Biochemist: The target is DNA topoisomerase IV from Bacteroidota, possibly just one domain of it: MEKIILFLFALICFKSYSQNCKEVRTGKFIIENKDYGGSIIIRTENSQEEIVEQLNIHSKFDVTWIDDCNYALSNKVKIKGSEYAFLKGKKTDTIFIQIMKTTANSYTFKATSNFSEFETVGIAKKKL

The starting design is a 63-residue minibinder: SIQKALEKFSKIVEKYKDDPKAQLSAVRAYLRELERQGNKDRLWLFVIKLVKARIAEIEEELQ

Backbone model:
Amino acid sequence: MEKIILFLFALICFKSYSQNCKEVRTGKFIIENKDYGGSIIIRTENSQEEIVEQLNIHSKFDVTWIDDCNYALSNKVKIKGSEYAFLKGKKTDTIFIQIMKTTANSYTFKATSNFSEFETVGIAKKKL
Amino acid sequence: SIQKALEKFSKIVEKYKDDPKAQLSAVRAYLRELERQGNKDRLWLFVIKLVKARIAEIEEELQ
Repeated sequence: MEKIILFLFALICFKSYSQNCKEVRTGKFIIENKDYGGSIIIRTENSQEEIVEQLNIHSKFDVTWIDDCNYALSNKVKIKGSEYAFLKGKKTDTIFIQIMKTTANSYTFKATSNFSEFETVGIAKKKL
Repeated sequence: SIQKALEKFSKIVEKYKDDPKAQLSAVRAYLRELERQGNKDRLWLFVIKLVKARIAEIEEELQ
């Protein structure tokens, strides 16, 4: 259950040294994943689109900022592509993102949720 | 294609969403079909990994 629910997350946590989270609050990012190629993230102040081309997934979440470095993803909806029954959750399912470290062109994050005890860490790279 | 494999898996899960014992039987049969093909492509192995995880999830629910 844990690994299926968090398909879009991978890899090991590094100790955070600096947090300038406002610089990655919005924009376009790529999260690499060796199992399915990766995800494109498009985030505004109140929404995040996620595109996984290899899986034919294009969805959108509401974004709620908890503080400068922490936000929640909720109300997932399909924009287009596939909707897989094995990924369906409850309407109350929420993903919590902590931005841990930022660089000029990337950030690391930790993802947790209210529907699984699995934690995932990852790296998102800015896409110009 | 991986998308067709995922769609087939998704249809099995949806068809038996209210009958976990039937879903387990059907997903196990699908796993045997996938493994019979013997494909070692990374994306194919990813689909097998997902199907195995679903089996474990249903088995836990039926305990």

Where do they meet?

Structural biologist: Mainly at the target's loop residues K34 to Y36, its helical Q54 and L55, and its stretch from Y84 to F86. The binder's first helix lays L6, F9, S10 and V13 around target F86. From its third helix, F46 rests against target D35, Y36 and L55, and K49 forms a salt bridge with D35. All the structures and binding effects here are computed predictions, not laboratory measurements.

Biochemist: What does R54H do, in the binder's third helix?

Structural biologist: This mutant is predicted to bind more tightly and becomes the working design. The arginine grazed target I4, whereas the histidine grazes F86, and binder L50 loses its contact with F86. A compact ring may suit that aromatic neighbor better than a long, charged chain, but such light contacts explain little.

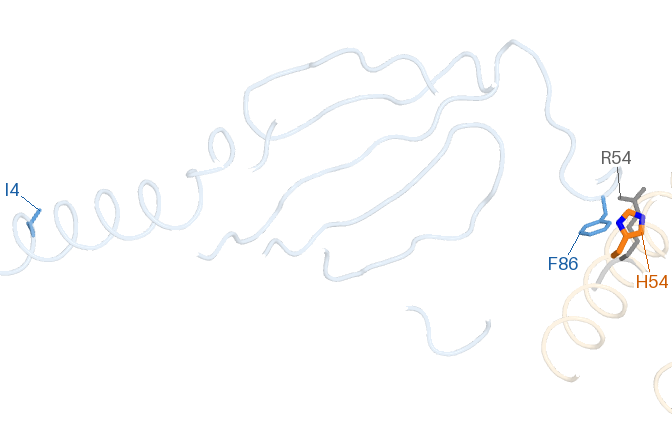
R54H beside target I4 and F86, with the old side chain gray, the new one orange and target residues blue. Only one of the repeated predictions is pictured each time, with dashes for its possible hydrogen bonds; the description keeps to bonds found in a majority of the models.

Biochemist: What about F9L and V13A in the first helix, with F46M in the third?

Structural biologist: It is predicted to bind far more weakly, with no reliable placement on the target. Binder F9 lay against target F86, V13 against A85, and F46 against D35, Y36 and L55. Removing two aromatic rings and trimming the valine probably costs close packing on both helices, though I can't divide the blame.

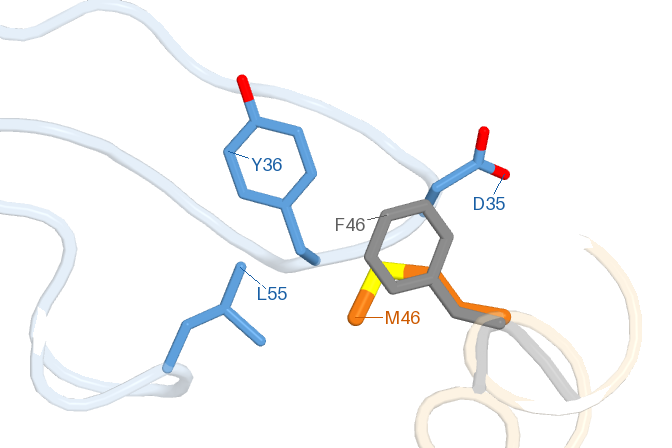
F46M laid onto the earlier design's pose, with target D35, Y36 and L55.

Biochemist: And S10N, in the first helix?

Structural biologist: The model has it binding more weakly. The serine nestled against target Y84 and F86 and hydrogen-bonded to the backbone of A85. Asparagine keeps that bond and Y84 but loses F86, while binder E14 replaces V13 against A85. The larger side chain seems to fit less snugly, so the hydrogen bond alone may not be enough.

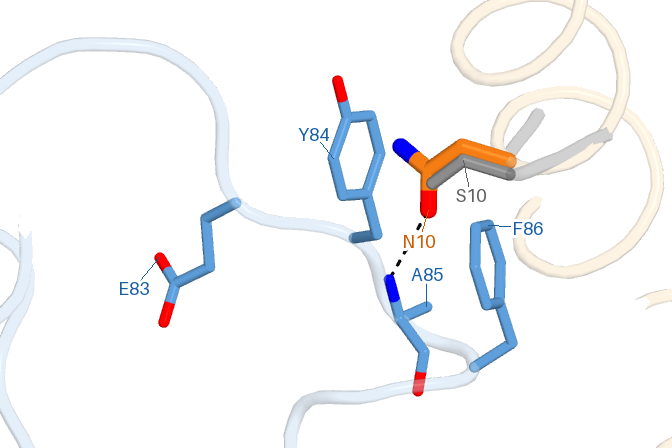
S10N among target E83, Y84, A85 and F86.

Biochemist: Suppose the first helix takes L6R and F9M.

Structural biologist: That mutant is expected to bind much more weakly, and the model cannot settle on a complex. Binder L6 sat among target L55, Y84 and F86, a greasy setting that would poorly accommodate arginine's charge. Methionine also removes the ring that F9 set against F86. Either change could be responsible, or both.

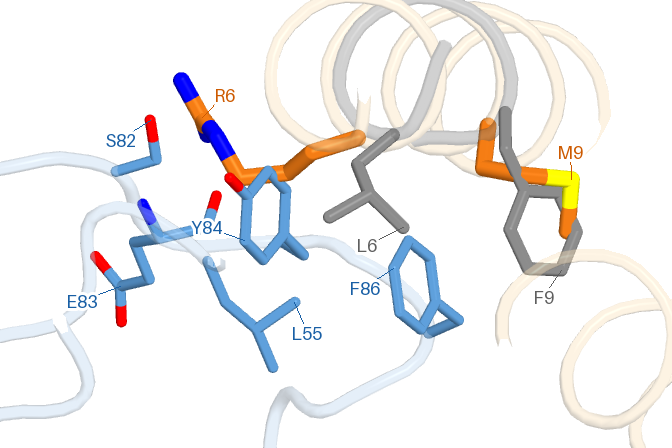
L6R and F9M laid onto the earlier design's pose, near target L55, Y84 and F86.

Biochemist: How does I2V, near the binder's start, fare with K17E in the loop after the first helix?

Structural biologist: The pair is predicted to bind more tightly, and both changes enter the working design. I2 had no lasting contact, and the valine just brushes target Q54. Position 17 stays clear of the target with either charge. The contacts don't account for the gain or show which change matters.

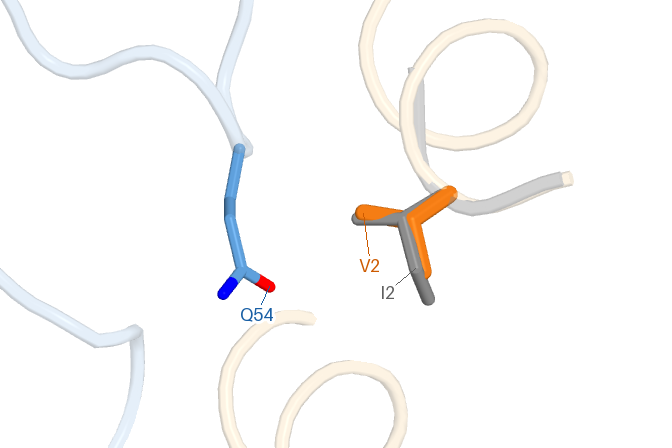
I2V beside target Q54.

Biochemist: What happens with F9L and H54Q in the binder?

Structural biologist: Predicted binding is far weaker, with no dependable docking. Both original rings met target F86, the histidine only lightly. Every mutant so far that replaces F9 has lost its placement, which suggests that an aromatic ring matters there, although F9 has never changed alone.

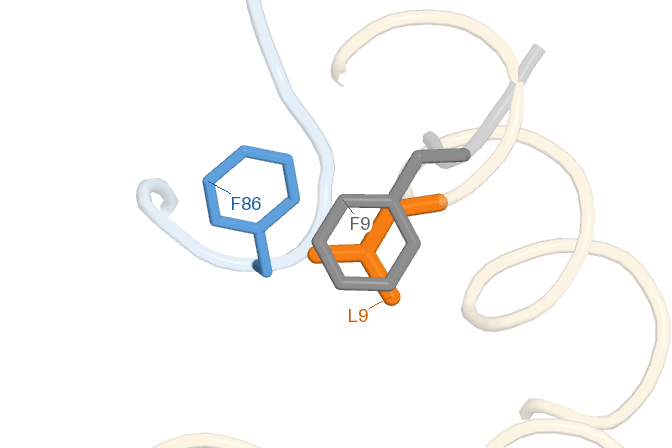
F9L beside target F86.

Biochemist: What if S10N is paired with L43N in the third helix?

Structural biologist: It is computed to bind far more weakly, and its position on the target becomes uncertain. Binder S10 fitted against target Y84 to F86, and L43 against Y36 and Q54. S10N alone did less harm, in an earlier working design, so swapping the nonpolar leucine for a polar amide probably adds to the damage.

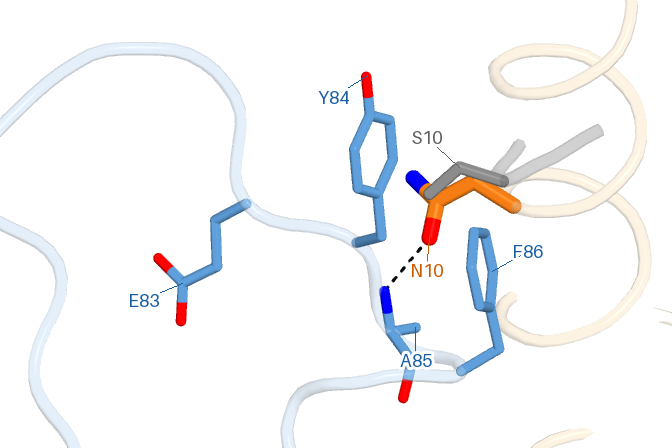
S10N with target E83, Y84, A85 and F86.

Biochemist: Take E7D in the first helix, with S25A and Y30H in the second.

Structural biologist: This mutant is predicted to bind more tightly, so the working design takes all three. Position 7 skims target S82 and Y84 before and after, and the other two make no lasting contact. Meanwhile binder Q3 leaves target N56 and hydrogen-bonds to S82 and Y84. The shorter aspartate might give Q3 room, and alanine generally favors a helix, but no single change can be credited.

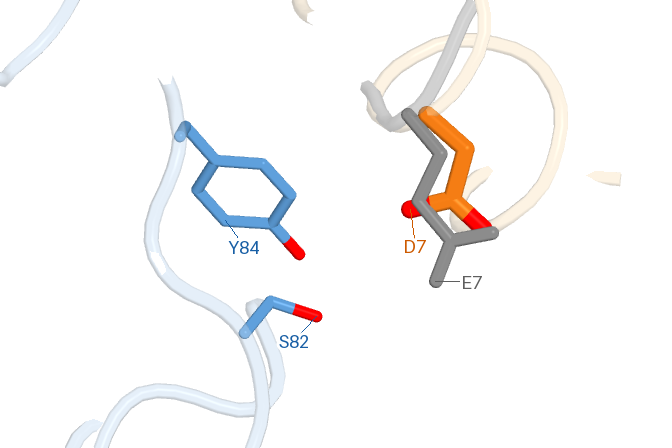
E7D beside target S82 and Y84.

Biochemist: Does E60K, near the binder's far end, make a difference?

Structural biologist: It is predicted to bind about as tightly, and the working design stays. Neither side chain holds a contact with the target. Binder L6 loses touch with target L55, without an evident cost.

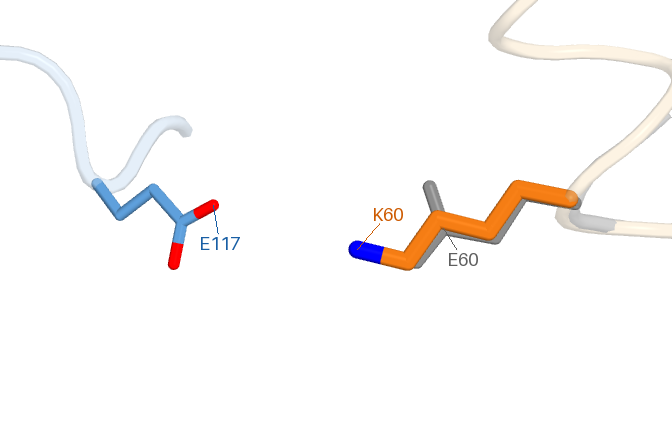
E60K with target E117.

Biochemist: And D19N, in the binder's first loop, with E57K in the third helix?

Structural biologist: Predicted binding is essentially unchanged. Neither position engages the working design's target site, before or after, which may be why removing one charge and reversing another matters so little.

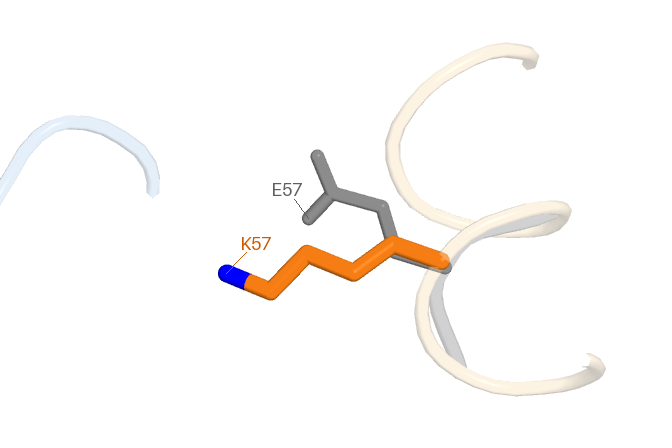
E57K, with no target residue close enough to be drawn.

Biochemist: What about K11E, K21R and E60K, one in each binder helix?

Structural biologist: The mutant is expected to bind much as the working design does. None of the old or new side chains keeps hold of the target, and the two charge reversals cancel in net charge.

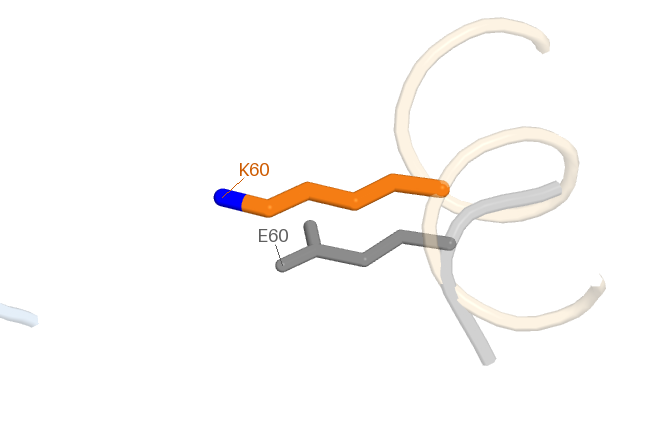
E60K, with no target residue near enough to show.

Biochemist: How about D41S, in the loop before the third helix, with E57K and E60K?

Structural biologist: The prediction shows no real shift in binding. All three stay off the interface, although binder Q3 regains its contact with target N56. Making the binder considerably more positive at these spots appears to buy nothing.

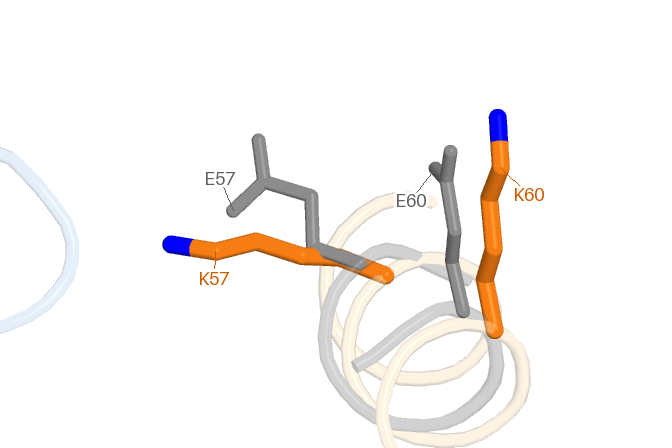
E57K and E60K, with no target residue within drawing range.

Biochemist: And K21R by itself, in the second helix?

Structural biologist: Modelled binding stays about level. The positive charge is conserved, and neither lysine nor arginine finds a steady partner on the target.

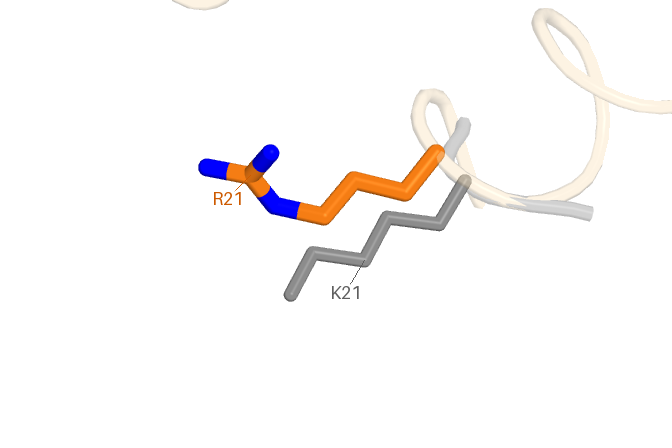
K21R, with no target residue close enough to appear.

Biochemist: What does K21R do together with D41S?

Structural biologist: It is predicted to bind about equally well. Neither position contacts the target in either form. A hydrogen bond appears between the backbones of binder L43 and target D35, but brings no clear benefit.

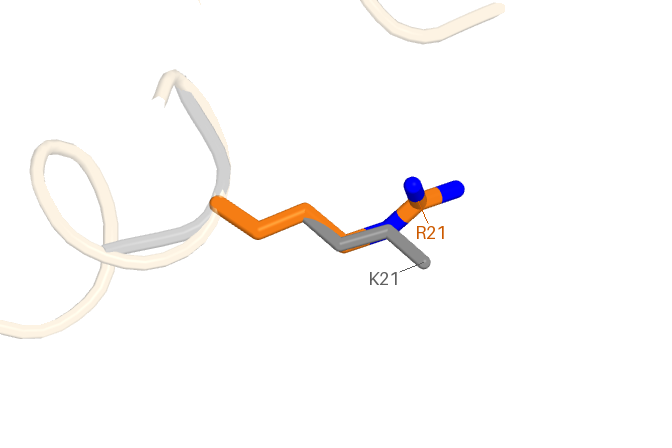
K21R, with no target residue near enough to be included.

Biochemist: Consider D7H in the first helix, with R42L and L43I in the third.

Structural biologist: That mutant is predicted to bind far more weakly, and no trustworthy complex emerges. Binder D7 lightly met target S82 and Y84, R42 leaned on D35, and L43 on Y36 and Q54. Leucine removes a positive charge beside the acidic D35, while isoleucine branches nearer the backbone and may not fit as L43 did. Those are plausible causes, but D7H could contribute too.

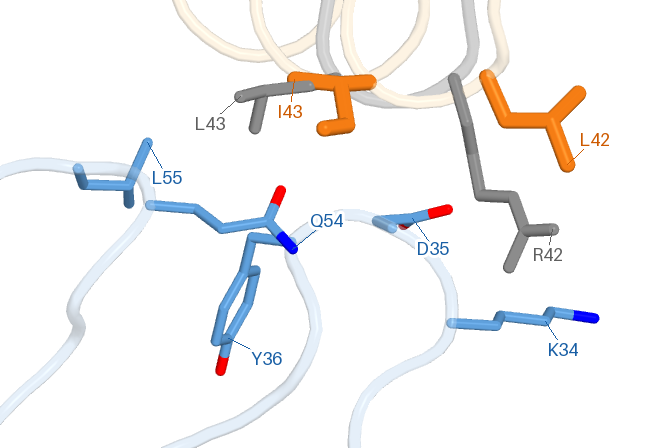
L43I and R42L laid onto the earlier design's pose, with target K34, D35, Y36, Q54 and L55.

Biochemist: And D41S alone?

Structural biologist: Its predicted binding is about the same, so it isn't kept. Neither aspartate nor serine holds on to the target. The backbone bond between binder L43 and target D35 appears again, suggesting that D41S encourages it, still without a clear gain.

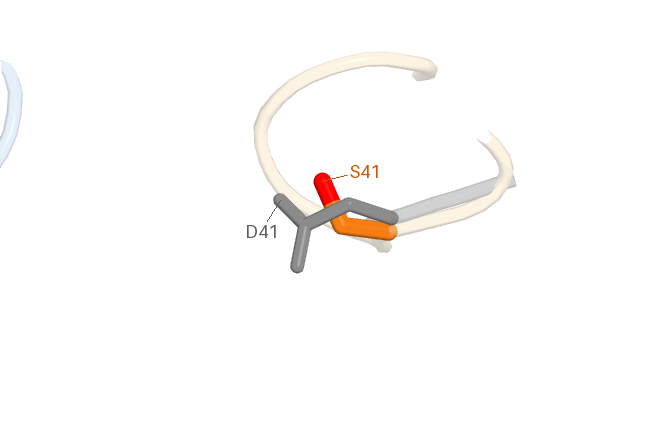
D41S, with no target residue close enough to be shown.

Biochemist: Which design comes out best overall?

Structural biologist: The working design with I2V, E7D, K17E, S25A, Y30H and R54H. It is predicted to bind far more tightly than the start, with a confidently modelled interface. Its sequence is: SVQKALDKFSKIVEKYEDDPKAQLAAVRAHLRELERQGNKDRLWLFVIKLVKAHIAEIEEELQ

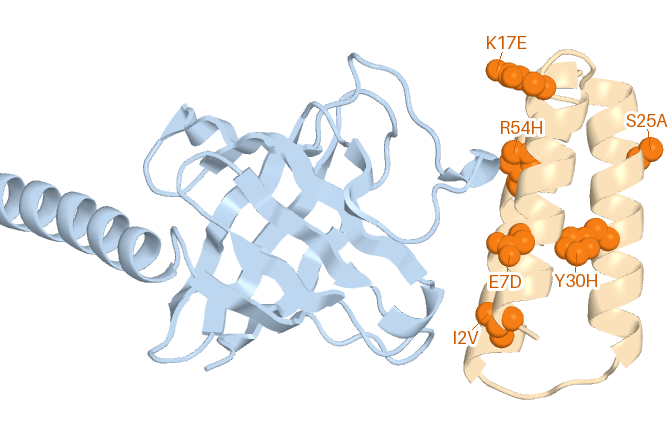
The whole final complex, with the target pale blue, the binder pale orange and side chains that differ from the start as orange spheres.

Biochemist: So what does this target want from a binder?

Structural biologist: The predictions favor a close, largely nonpolar fit around target Y84, A85 and F86, supplied by binder L6, the aromatic F9 and V13. Position 10 seems to need a small side chain that can hydrogen-bond to the A85 backbone, and the polar Q3 adds bonds to target S82 and Y84. On the third helix, they favor L43 against target Y36 and Q54, the F46 ring against D35 and Y36, and positive R42 and K49 beside D35, with K49 making the salt bridge. At the edge, histidine is preferred to arginine at binder position 54.

They argue against asparagine at binder position 10, and against putting charge at 6, removing the rings at 9 and 46, or replacing R42 and L43, though only the first was examined alone. The gains come from changes at or outside the rim, with the central residues kept, while the changes tried at binder positions 11, 19, 21, 41, 57 and 60 make little predicted difference.